The site on this DUF2314 domain-containing protein, from an unclassified Caudoviricetes phage, posed a mixed chemical problem for a nanobody. Aromatic rings lay among charged side chains and the backbone groups of a strand, so a binder had to cover hydrophobic surface while satisfying the polar atoms around it. Every structure and binding outcome described here was computed, and none was measured.

The target sequence: MLRQKISFINGEEMNRLHPATFEIPSENFRRNVPDGAYVKVGLKKEGEMSERFWAKVTKSRVVDGNIRYEAEVSNDLVFYNYKFGDKIGFGPENVLGYTEN

The starting nanobody: QVQLVESGGGLVQAGGSLRLSCAASGSISNIFAMGWYRQAPGKQREVVATSFSGGSTYYADSVKGRFTISRDNDKNTVDLQMNNLKPEDTADYYCRALIEPSETKLKGYWGQGTQVTVSS

Computed backbone of the complex, before any changes:
Amino acid sequence: MLRQKISFINGEEMNRLHPATFEIPSENFRRNVPDGAYVKVGLKKEGEMSERFWAKVTKSRVVDGNIRYEAEVSNDLVFYNYKFGDKIGFGPENVLGYTEN
Amino acid sequence: QVQLVESGGGLVQAGGSLRLSCAASGSISNIFAMGWYRQAPGKQREVVATSFSGGSTYYADSVKGRFTISRDNDKNTVDLQMNNLKPEDTADYYCRALIEPSETKLKGYWGQGTQVTVSS
């Protein structure tokens, strides 16, 4: 049985590789997401479809000099076994989208 | 553009009930969430209840068991049934809709607010 790792899409890396077609929120926004804000993140696994979804940021902290967000899944996912309310963690590099107003 | 109009606020005695209603109009497609926030004098605006497009709901701990959110997708309305009201529920209540115009963006819209006053 093959081990497969699920990881968050690195939007900073994808924007660097595809600057004209893979846009992400500004670094300032991605590093300063307020509690209660919805952000778009994505999951990927080698050989499988990726899936983007909304999550509500509930907490942020600095761990070893890096910003880490705690959030709650705010969509039901189709390809991955996460459901509404599940807790997840990610960094500014994983923030793919944002809420205006 | 989306417009939100609240109704149903007013003065009620503690232990009483009110039903708030919010109707959305305009270019309404891909509603991610509709819900209610409140702001008491001198306090920050806080979430009360949210109805998500997938059917899930959120309630603030202070209102669980007393308030019920419901949504009518045909009318694009969201209602908040408020039972066993307490003086601490006194606030301006605001409808909010989160519309998803693209895969990477949500747009938030706010209603004008409706006042709820709960007398002891």
């Amino acid at each position: 049985m093959l081990r497969q790792k699920i990881s968050f899409i690195n939007g900073e890396e994808m924007n660097r590789l595809h600057p004209a077609t893979f846009e992400i929120p500004s670094e300032n926004f991605r590093r300063n997401v307020p509690d209660g804000a919805y952000v778009k993140v994505g999951l990927k696994k080698e050989g499988e479809m990726s899936e983007r979804f909304w999550a509500k940021v509930t907490k942020s902290r600095v761990v070893d000099g890096n910003i880490r967000y705690e959030a709650e899944v705010s969509n039901d996912l189709v390809f991955y076994n996460y459901k509404f309310g599940d807790k997840i963690g990610f960094g500014p590099e994983n923030v793919l989208g944002y809420t205006e107003n | 553009q989306v417009q939100l109009v609240e109704s149903g606020g007013g003065l009620v005695q503690a232990g009483g009930s009110l039903r708030l209603s919010c109707a959305a109009s305009g270019s309404i497609s891909n509603i991610f969430a509709m819900g209610w926030y409140r702001q008491a004098p001198g306090k920050q605006r806080e979430v009360v209840a949210t109805s998500f497009s997938g059917g899930s709901t959120y309630y603030a701990d202070s209102v669980k068991g007393r308030f019920t959110i419901s949504r009518d997708n045909d009318k694009n309305t969201v209602d908040l049934q408020m039972n066993n009201l307490k003086p601490e529920d006194t606030a301006d209540y605001y409808c909010r809709a989160l519309i998803e115009p693209s895969e990477t963006k949500l747009k938030g819209y706010w209603g004008q607010g409706t006042q709820v006053t709960v007398s002891s």

Residues are numbered sequentially along each chain. In the starting model, CDR3 ran alongside the target's strand at Tyr98 to Glu100, while CDR1 and CDR2 met the target's Tyr38, Trp54 and Phe84. Each step was compared with the template, the best design up to that point.

The first step combined L98M and L106A in CDR3. Both leucines had rested on the target's Tyr38, and Leu106 also touched its Trp54 and Thr99 and made backbone hydrogen bonds with its Tyr98 and Glu100. Predicted affinity decreased sharply. Met98 still reached Tyr38, whereas Ala106 kept the backbone bonds but fell short of that ring. Lost hydrophobic packing is a likely cause, though the methionine may have contributed.

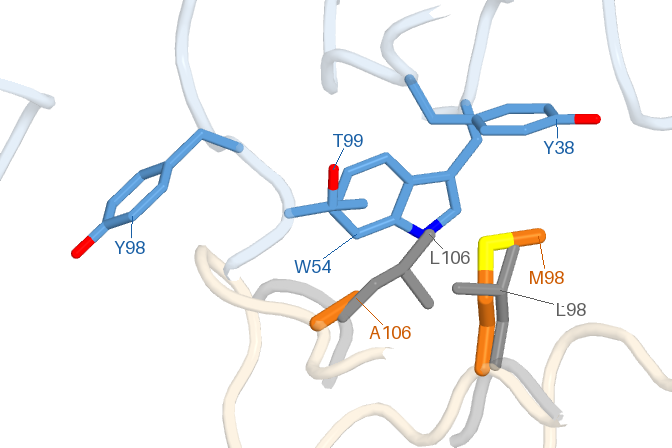
L106A and L98M near the target's Tyr38, Trp54, Tyr98 and Thr99, with old side chains gray, new ones orange and target residues blue. Throughout, dashed lines are the polar contacts of just the one model drawn; a bond that most other predictions lack is treated as absent in the text.

Next came A33M and S56H. Ala33 in CDR1 had no steady contact, and Ser56 in CDR2 lay against the target's Phe84. The pair was predicted to be beneficial and became the template. His56 kept the Phe84 contact and also packed against and hydrogen-bonded to the target's Asp76, a natural partner for an imidazole. Met33 made no lasting contact, so histidine is the more plausible contributor, though it was not tested alone.

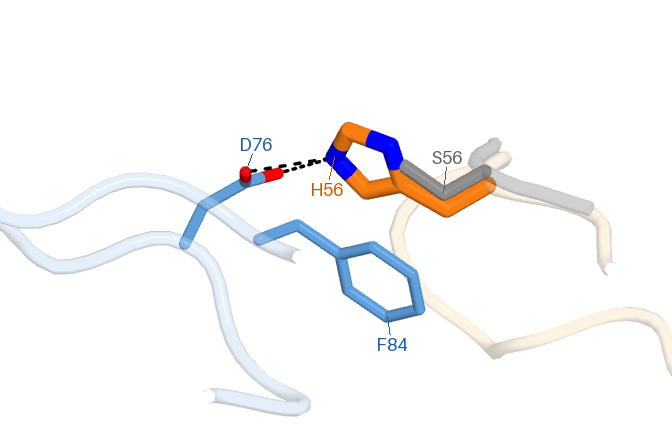
S56H beside the target's Asp76 and Phe84.

H56Y replaced that histidine, together with E103Y in CDR3, where the glutamate's backbone had bonded to the target's Lys40. This variant was predicted to bind more weakly. Tyr56 preserved the histidine's contacts, and Tyr103 kept the backbone bond while adding packing on the target's Arg52. The contacts do not explain the loss.

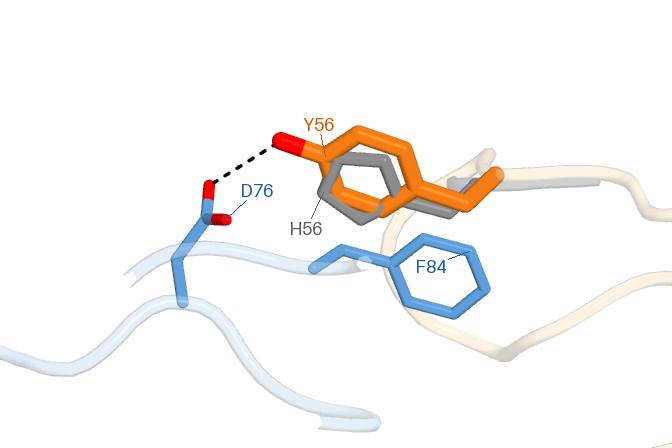
H56Y with the target's Asp76 and Phe84.

L106D put an aspartate where leucine had sat among the target's Tyr38, Trp54 and Thr99. It was predicted to be strongly deleterious, and the complex could no longer be modelled with confidence. Burying a carboxylate against aromatic rings carries a high desolvation cost, which probably accounts for the result.

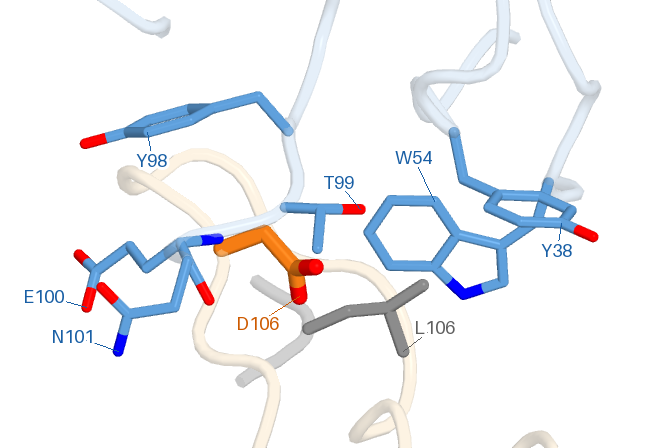
L106D, laid onto the earlier design's pose, among the target's Tyr38, Trp54 and Tyr98 to Asn101.

H56I exchanged the imidazole touching the target's Asp76 and Phe84 for a branched aliphatic group. Predicted affinity decreased. Ile56 retained only the Phe84 contact, suggesting that a purely hydrophobic side chain served just half of this partly polar patch.

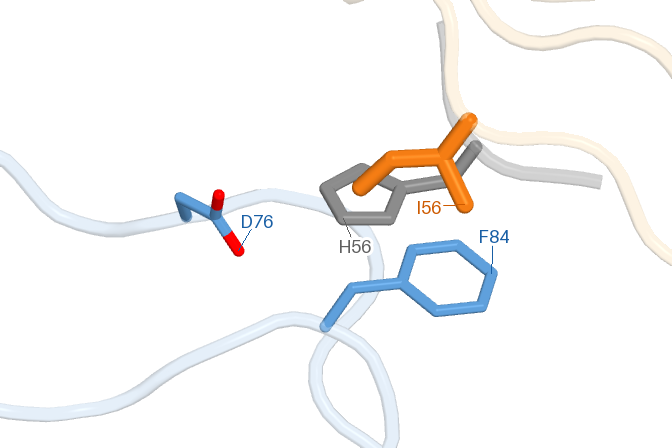
H56I next to the target's Asp76 and Phe84.

R96P and G108R then altered both ends of CDR3. Arg96 had hydrogen-bonded to the backbone of the target's Asn101, and Gly108 had paired backbone to backbone with the target's Glu100. Weaker binding was predicted. Pro96 made no steady contact and Arg108 only grazed the end of the target strand, so both hydrogen bonds were gone.

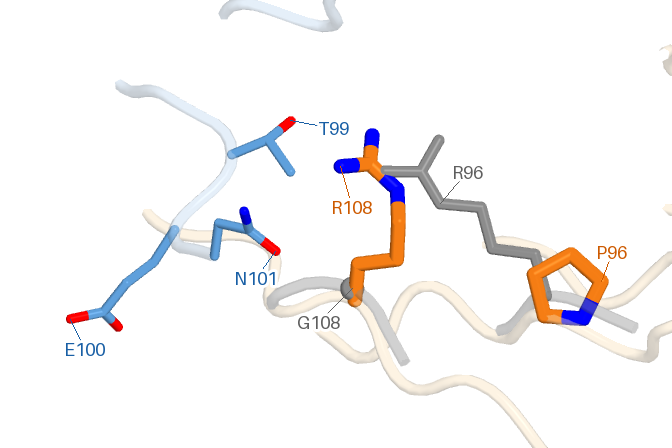
G108R and R96P by the target's Thr99, Glu100 and Asn101.

The following step made G108R alone, at the same glycine that paired with the target's Glu100. It too was predicted to be deleterious. Arg108 hydrogen-bonded to and packed on the target's Asn101, and the binder's Lys107 settled against Glu100, but the glycine's backbone pairing and Arg96's bond were lost. A side chain here seems to compete with Arg96 for room around Asn101.

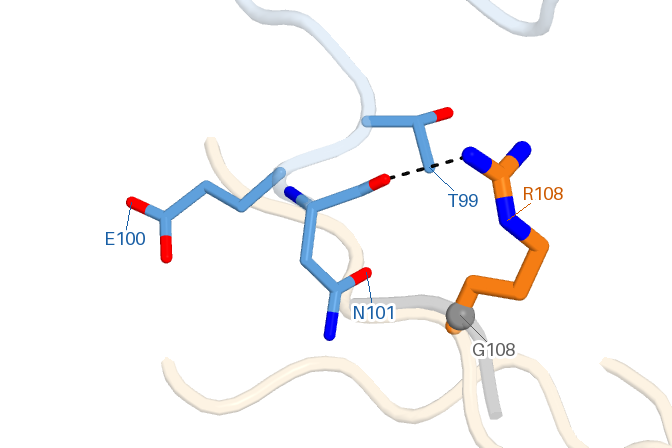
G108R with the target's Thr99, Glu100 and Asn101.

K107Q changed a CDR3 lysine that had only brushed the target's Glu100. Predicted affinity increased, and the glutamine was carried forward. Gln107 hydrogen-bonded to the backbone of that glutamate. A neutral amide may suit the strand edge better than a charge with no firm partner.

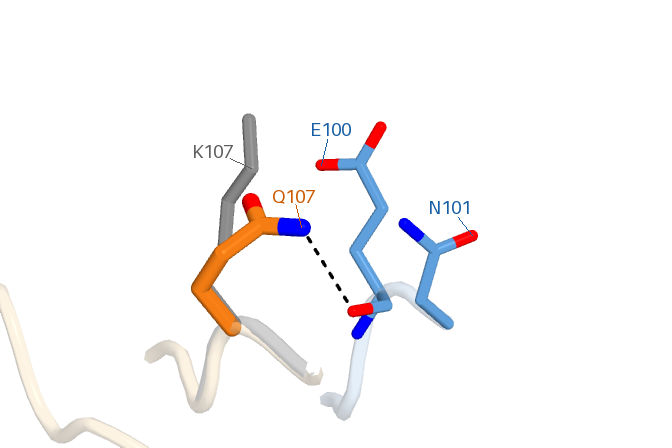
K107Q near the target's Glu100 and Asn101.

T104V was paired with G108S, at binder residues whose backbones bonded to the target's Tyr98 and Glu100, respectively. The variant was predicted to bind more weakly. Both pairings survived, but Ser108 packed on the target's Asn101 and Arg96 again lost its bond there. Even a small side chain may crowd this spot, although the valine's share is unknown.

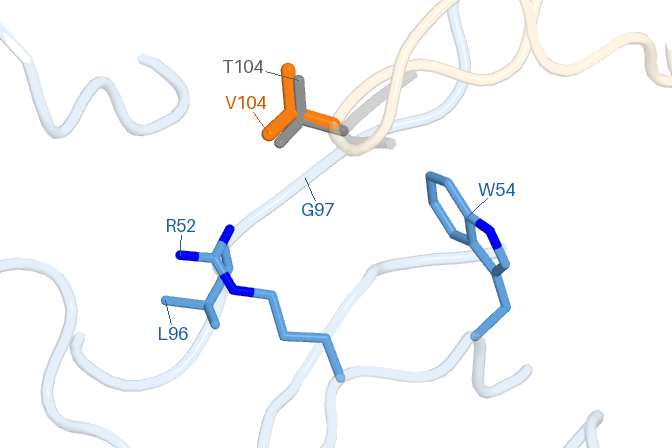
T104V with the target's Arg52, Trp54, Leu96 and Gly97.

E103L and L106I replaced the glutamate whose backbone met the target's Lys40 and the leucine on its Tyr38, Trp54 and Thr99. Predicted affinity fell steeply. Leu103 lost the Lys40 bond, and Ile106 lost Tyr38 and its backbone pairing, lying instead on the target's Trp54 and Gly97 to Thr99. The binder's Thr104 and Lys105 also lost contacts, while Gly108 bonded to Thr99. The loop appeared to have slipped, perhaps because a beta-branched residue fitted poorly at 106.

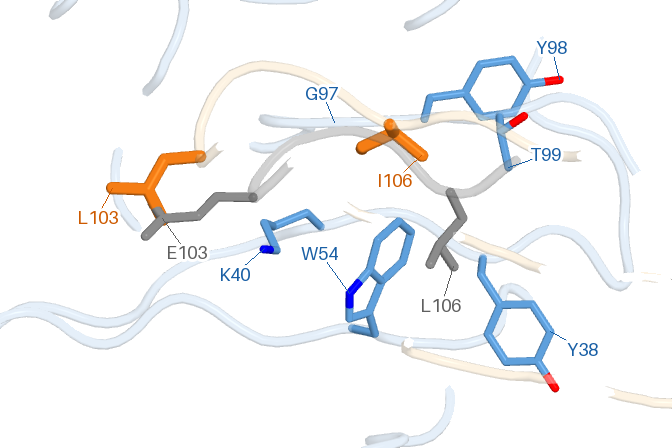
L106I and E103L among the target's Tyr38, Lys40, Trp54 and Gly97 to Thr99.

K105L removed a lysine that packed on the target's Tyr98 and Glu100 and formed a salt bridge with the latter. The mutation was predicted to be neutral, and the template stayed. Leu105 kept the packing, while the salt bridge and Gln107's hydrogen bond disappeared. Either these polar contacts were worth little or leucine's packing made up for them, so that bond may not fully explain the gain from K107Q.

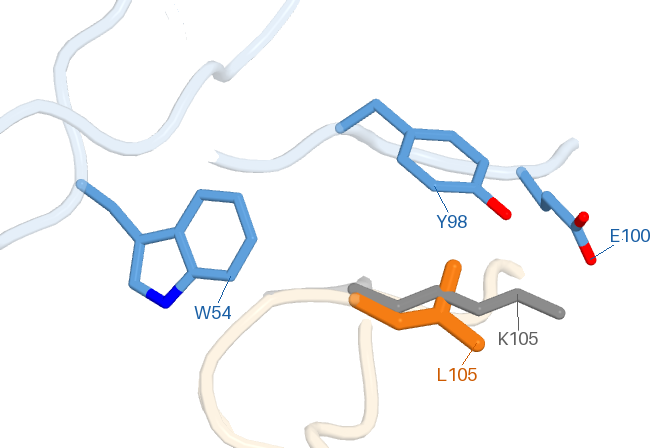
K105L with the target's Trp54, Tyr98 and Glu100.

L98T came with E100I. Leu98 had touched the target's Tyr38, while the binder's own Glu100 formed a salt bridge with the target's Lys40 and both packed on and hydrogen-bonded to its Trp54. Much weaker binding was predicted. Thr98 lost steady contact, Ile100 scarcely reached Trp54, and Lys105 left the target's Tyr98. The binder's Met33 now met Tyr38, apparently too little to offset the lost packing and charge pairing.

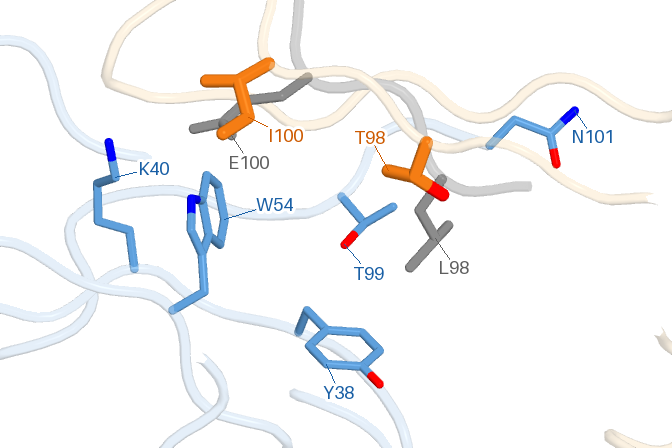
E100I and L98T near the target's Tyr38, Lys40, Trp54, Thr99 and Asn101.

L106W and Q107Y introduced large aromatics in place of the leucine on the target's Tyr38, Trp54 and Thr99 and the glutamine bonded to its Glu100. Together they were predicted to be strongly deleterious. Trp106 lay against the target's Lys40, Trp54 and Gly97 and bonded to the Tyr98 backbone, while Tyr107 had no steady partner. The binder's Leu98 and Phe32 gained packing, but Arg96, Thr104 and Lys105 lost contacts. The indole was probably too bulky for the original strand pairing.

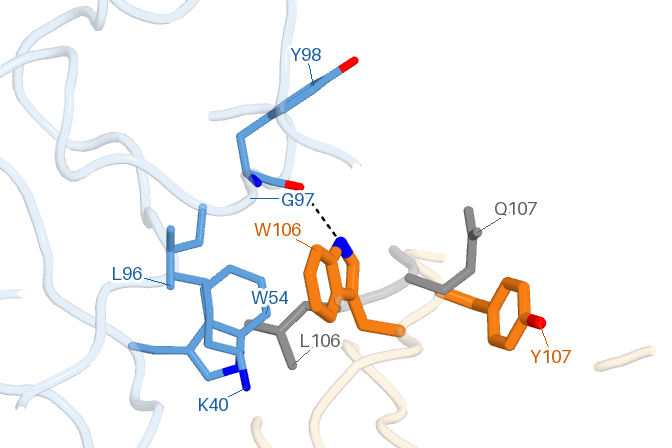
L106W and Q107Y, with the old binder laid onto the new pose, by the target's Lys40, Trp54 and Leu96 to Tyr98.

F52Y and P101V followed. Phe52 in CDR2 had packed on the target's Tyr38 and Phe84, and Pro101 in CDR3 had no steady contact. The variant was predicted to bind more tightly and became the template. Tyr52 kept the packing and added a hydrogen bond to Tyr38. The binder's Phe32 packed on the target's Ser74, and His56 stopped packing on Asp76 but kept its bond. The hydroxyl offers the simplest explanation, although Val101, also without steady contact, could have influenced the loop.

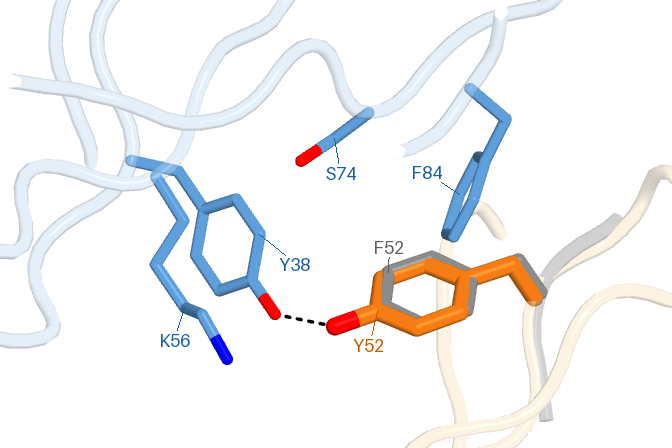
F52Y with the target's Tyr38, Lys56, Ser74 and Phe84.

H56V and E100L replaced the binder's polar partners for the target's Asp76 and for its Lys40 and Trp54. Predicted affinity decreased. Val56 still packed on the target's Phe84 and Leu100 on Trp54, but the hydrogen bonds and salt bridge were gone. Packing alone apparently could not stand in for them.

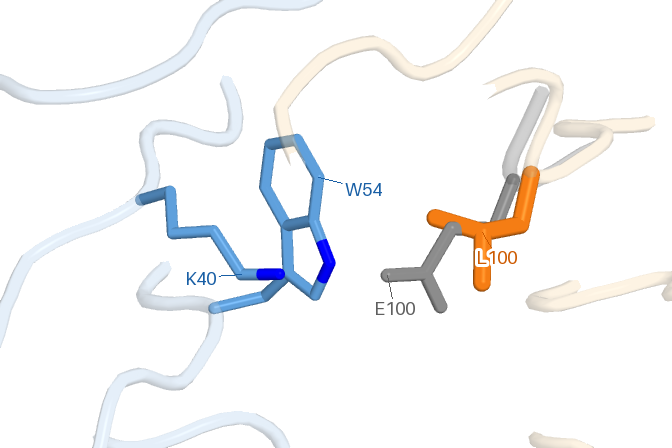
E100L beside the target's Lys40 and Trp54.

H56N was combined with T104I, changing the histidine on the target's Asp76 and Phe84 and the threonine paired with its Tyr98. Predicted affinity was essentially unchanged, so neither was kept. Asn56 touched only Phe84, while Ile104 preserved the backbone pairing and added packing on the target's Glu23, Ile24, Leu96 and Tyr98. A gain may have cancelled a loss, or both mutations may have mattered little.

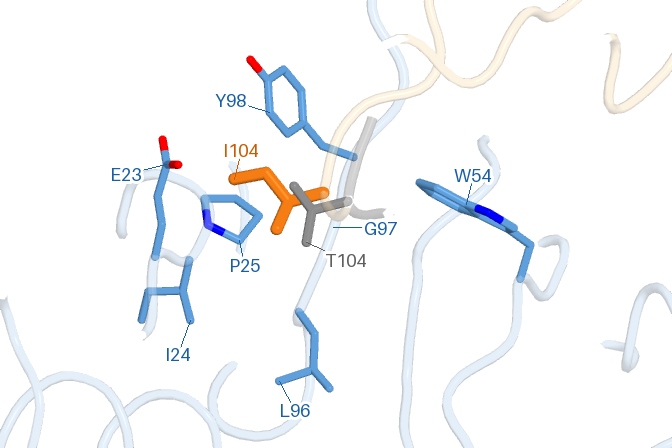
T104I among the target's Glu23 to Pro25, Trp54 and Leu96 to Tyr98.

F32Y and G108K altered the CDR1 phenylalanine lying on the target's Tyr38, Trp54 and Ser74, and the glycine whose backbone bonded to its Glu100 and Asn101. The predicted decrease in affinity was large. Tyr32 kept its packing and bonded to the Ser74 backbone. Lys108 kept the Glu100 pairing and engaged Asn101, while Arg96 lost its bond, as with the other replacements of this glycine. That does not readily explain so large a drop, and the tyrosine may have carried a cost too.

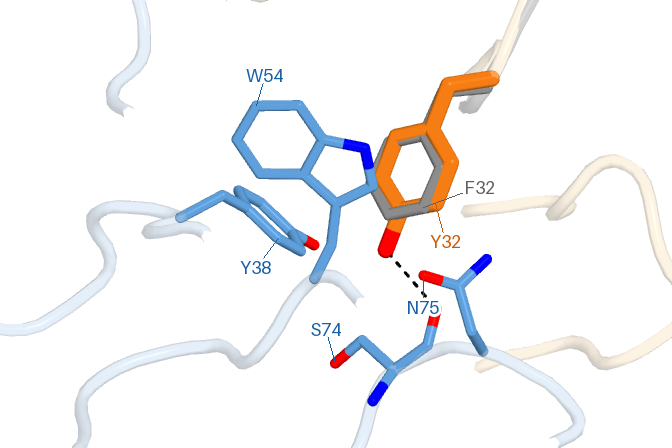
F32Y with the target's Tyr38, Trp54, Ser74 and Asn75.

Y52P and R96A removed the ring against the target's Tyr38 and Phe84 and the arginine bonded to its Asn101. This design was predicted to bind far more weakly. Pro52 touched only Phe84, Ala96 had no steady contact, and Gly108 lost its bond to Asn101, though Gln107 gained packing on the target's Glu100. Separate parts of the interface probably weakened at once, and proline may also have distorted CDR2.

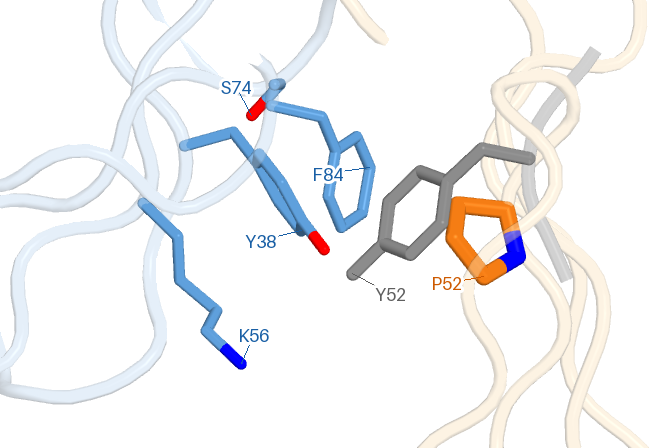
Y52P near the target's Tyr38, Lys56, Ser74 and Phe84.

F32Q and T104G replaced the phenylalanine on the target's Tyr38, Trp54 and Ser74 and the threonine paired with its Tyr98. The combination was predicted to be strongly deleterious, and no reliable pose emerged. Loss of aromatic packing, a more flexible CDR3, or both could have been responsible.

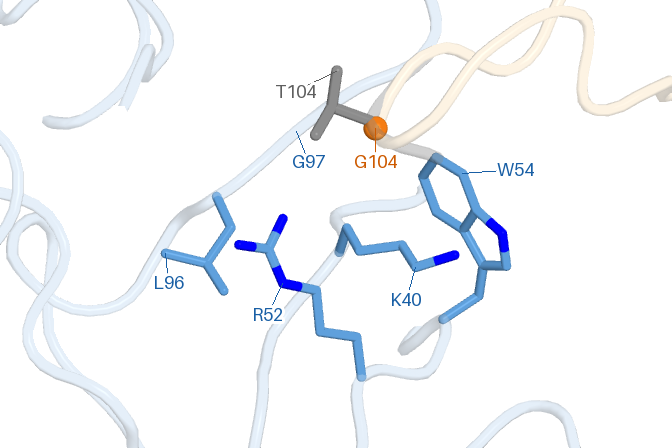
T104G with the target's Lys40, Arg52, Trp54, Leu96 and Gly97.

The best design carried A33M, F52Y, S56H, P101V and K107Q. It had a confidently modelled interface and was predicted to bind much more tightly than the starting nanobody.

Its sequence: QVQLVESGGGLVQAGGSLRLSCAASGSISNIFMMGWYRQAPGKQREVVATSYSGGHTYYADSVKGRFTISRDNDKNTVDLQMNNLKPEDTADYYCRALIEVSETKLQGYWGQGTQVTVSS

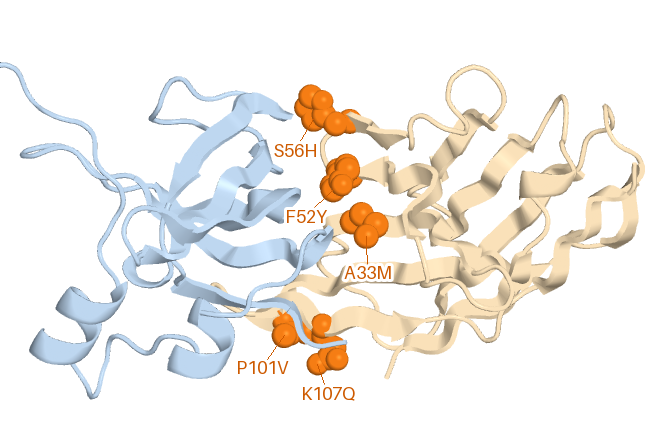
The final complex, with the target pale blue, the binder pale orange and side chains that differ from the start as orange spheres.

The predictions favored a CDR3 paired backbone to backbone with the target's Tyr98 and Glu100 through binder positions 104, 106 and 108. Leucine suited 106, where aspartate alone was highly damaging in the models and every variant carrying a smaller, beta-branched or bulkier residue also fared very poorly. Glycine at 108 left room for the binder's Arg96 to reach the target's Asn101. Glutamine was preferred to lysine at 107, whereas 105 accepted leucine in place of lysine.

Around the target's Tyr38, Trp54 and Phe84, the models favored hydrophobic cover from the binder's Phe32, Leu98 and Tyr52, with polar partners at the rim: the Tyr52 hydroxyl for Tyr38, a glutamate at 100 for Lys40 and Trp54, and a histidine at 56 for Asp76. Several of these preferences rest on paired mutations and remain tentative. The predictions argued against a charge or a change of shape at 106, any side chain at 108, and purely aliphatic residues at 56 or 100.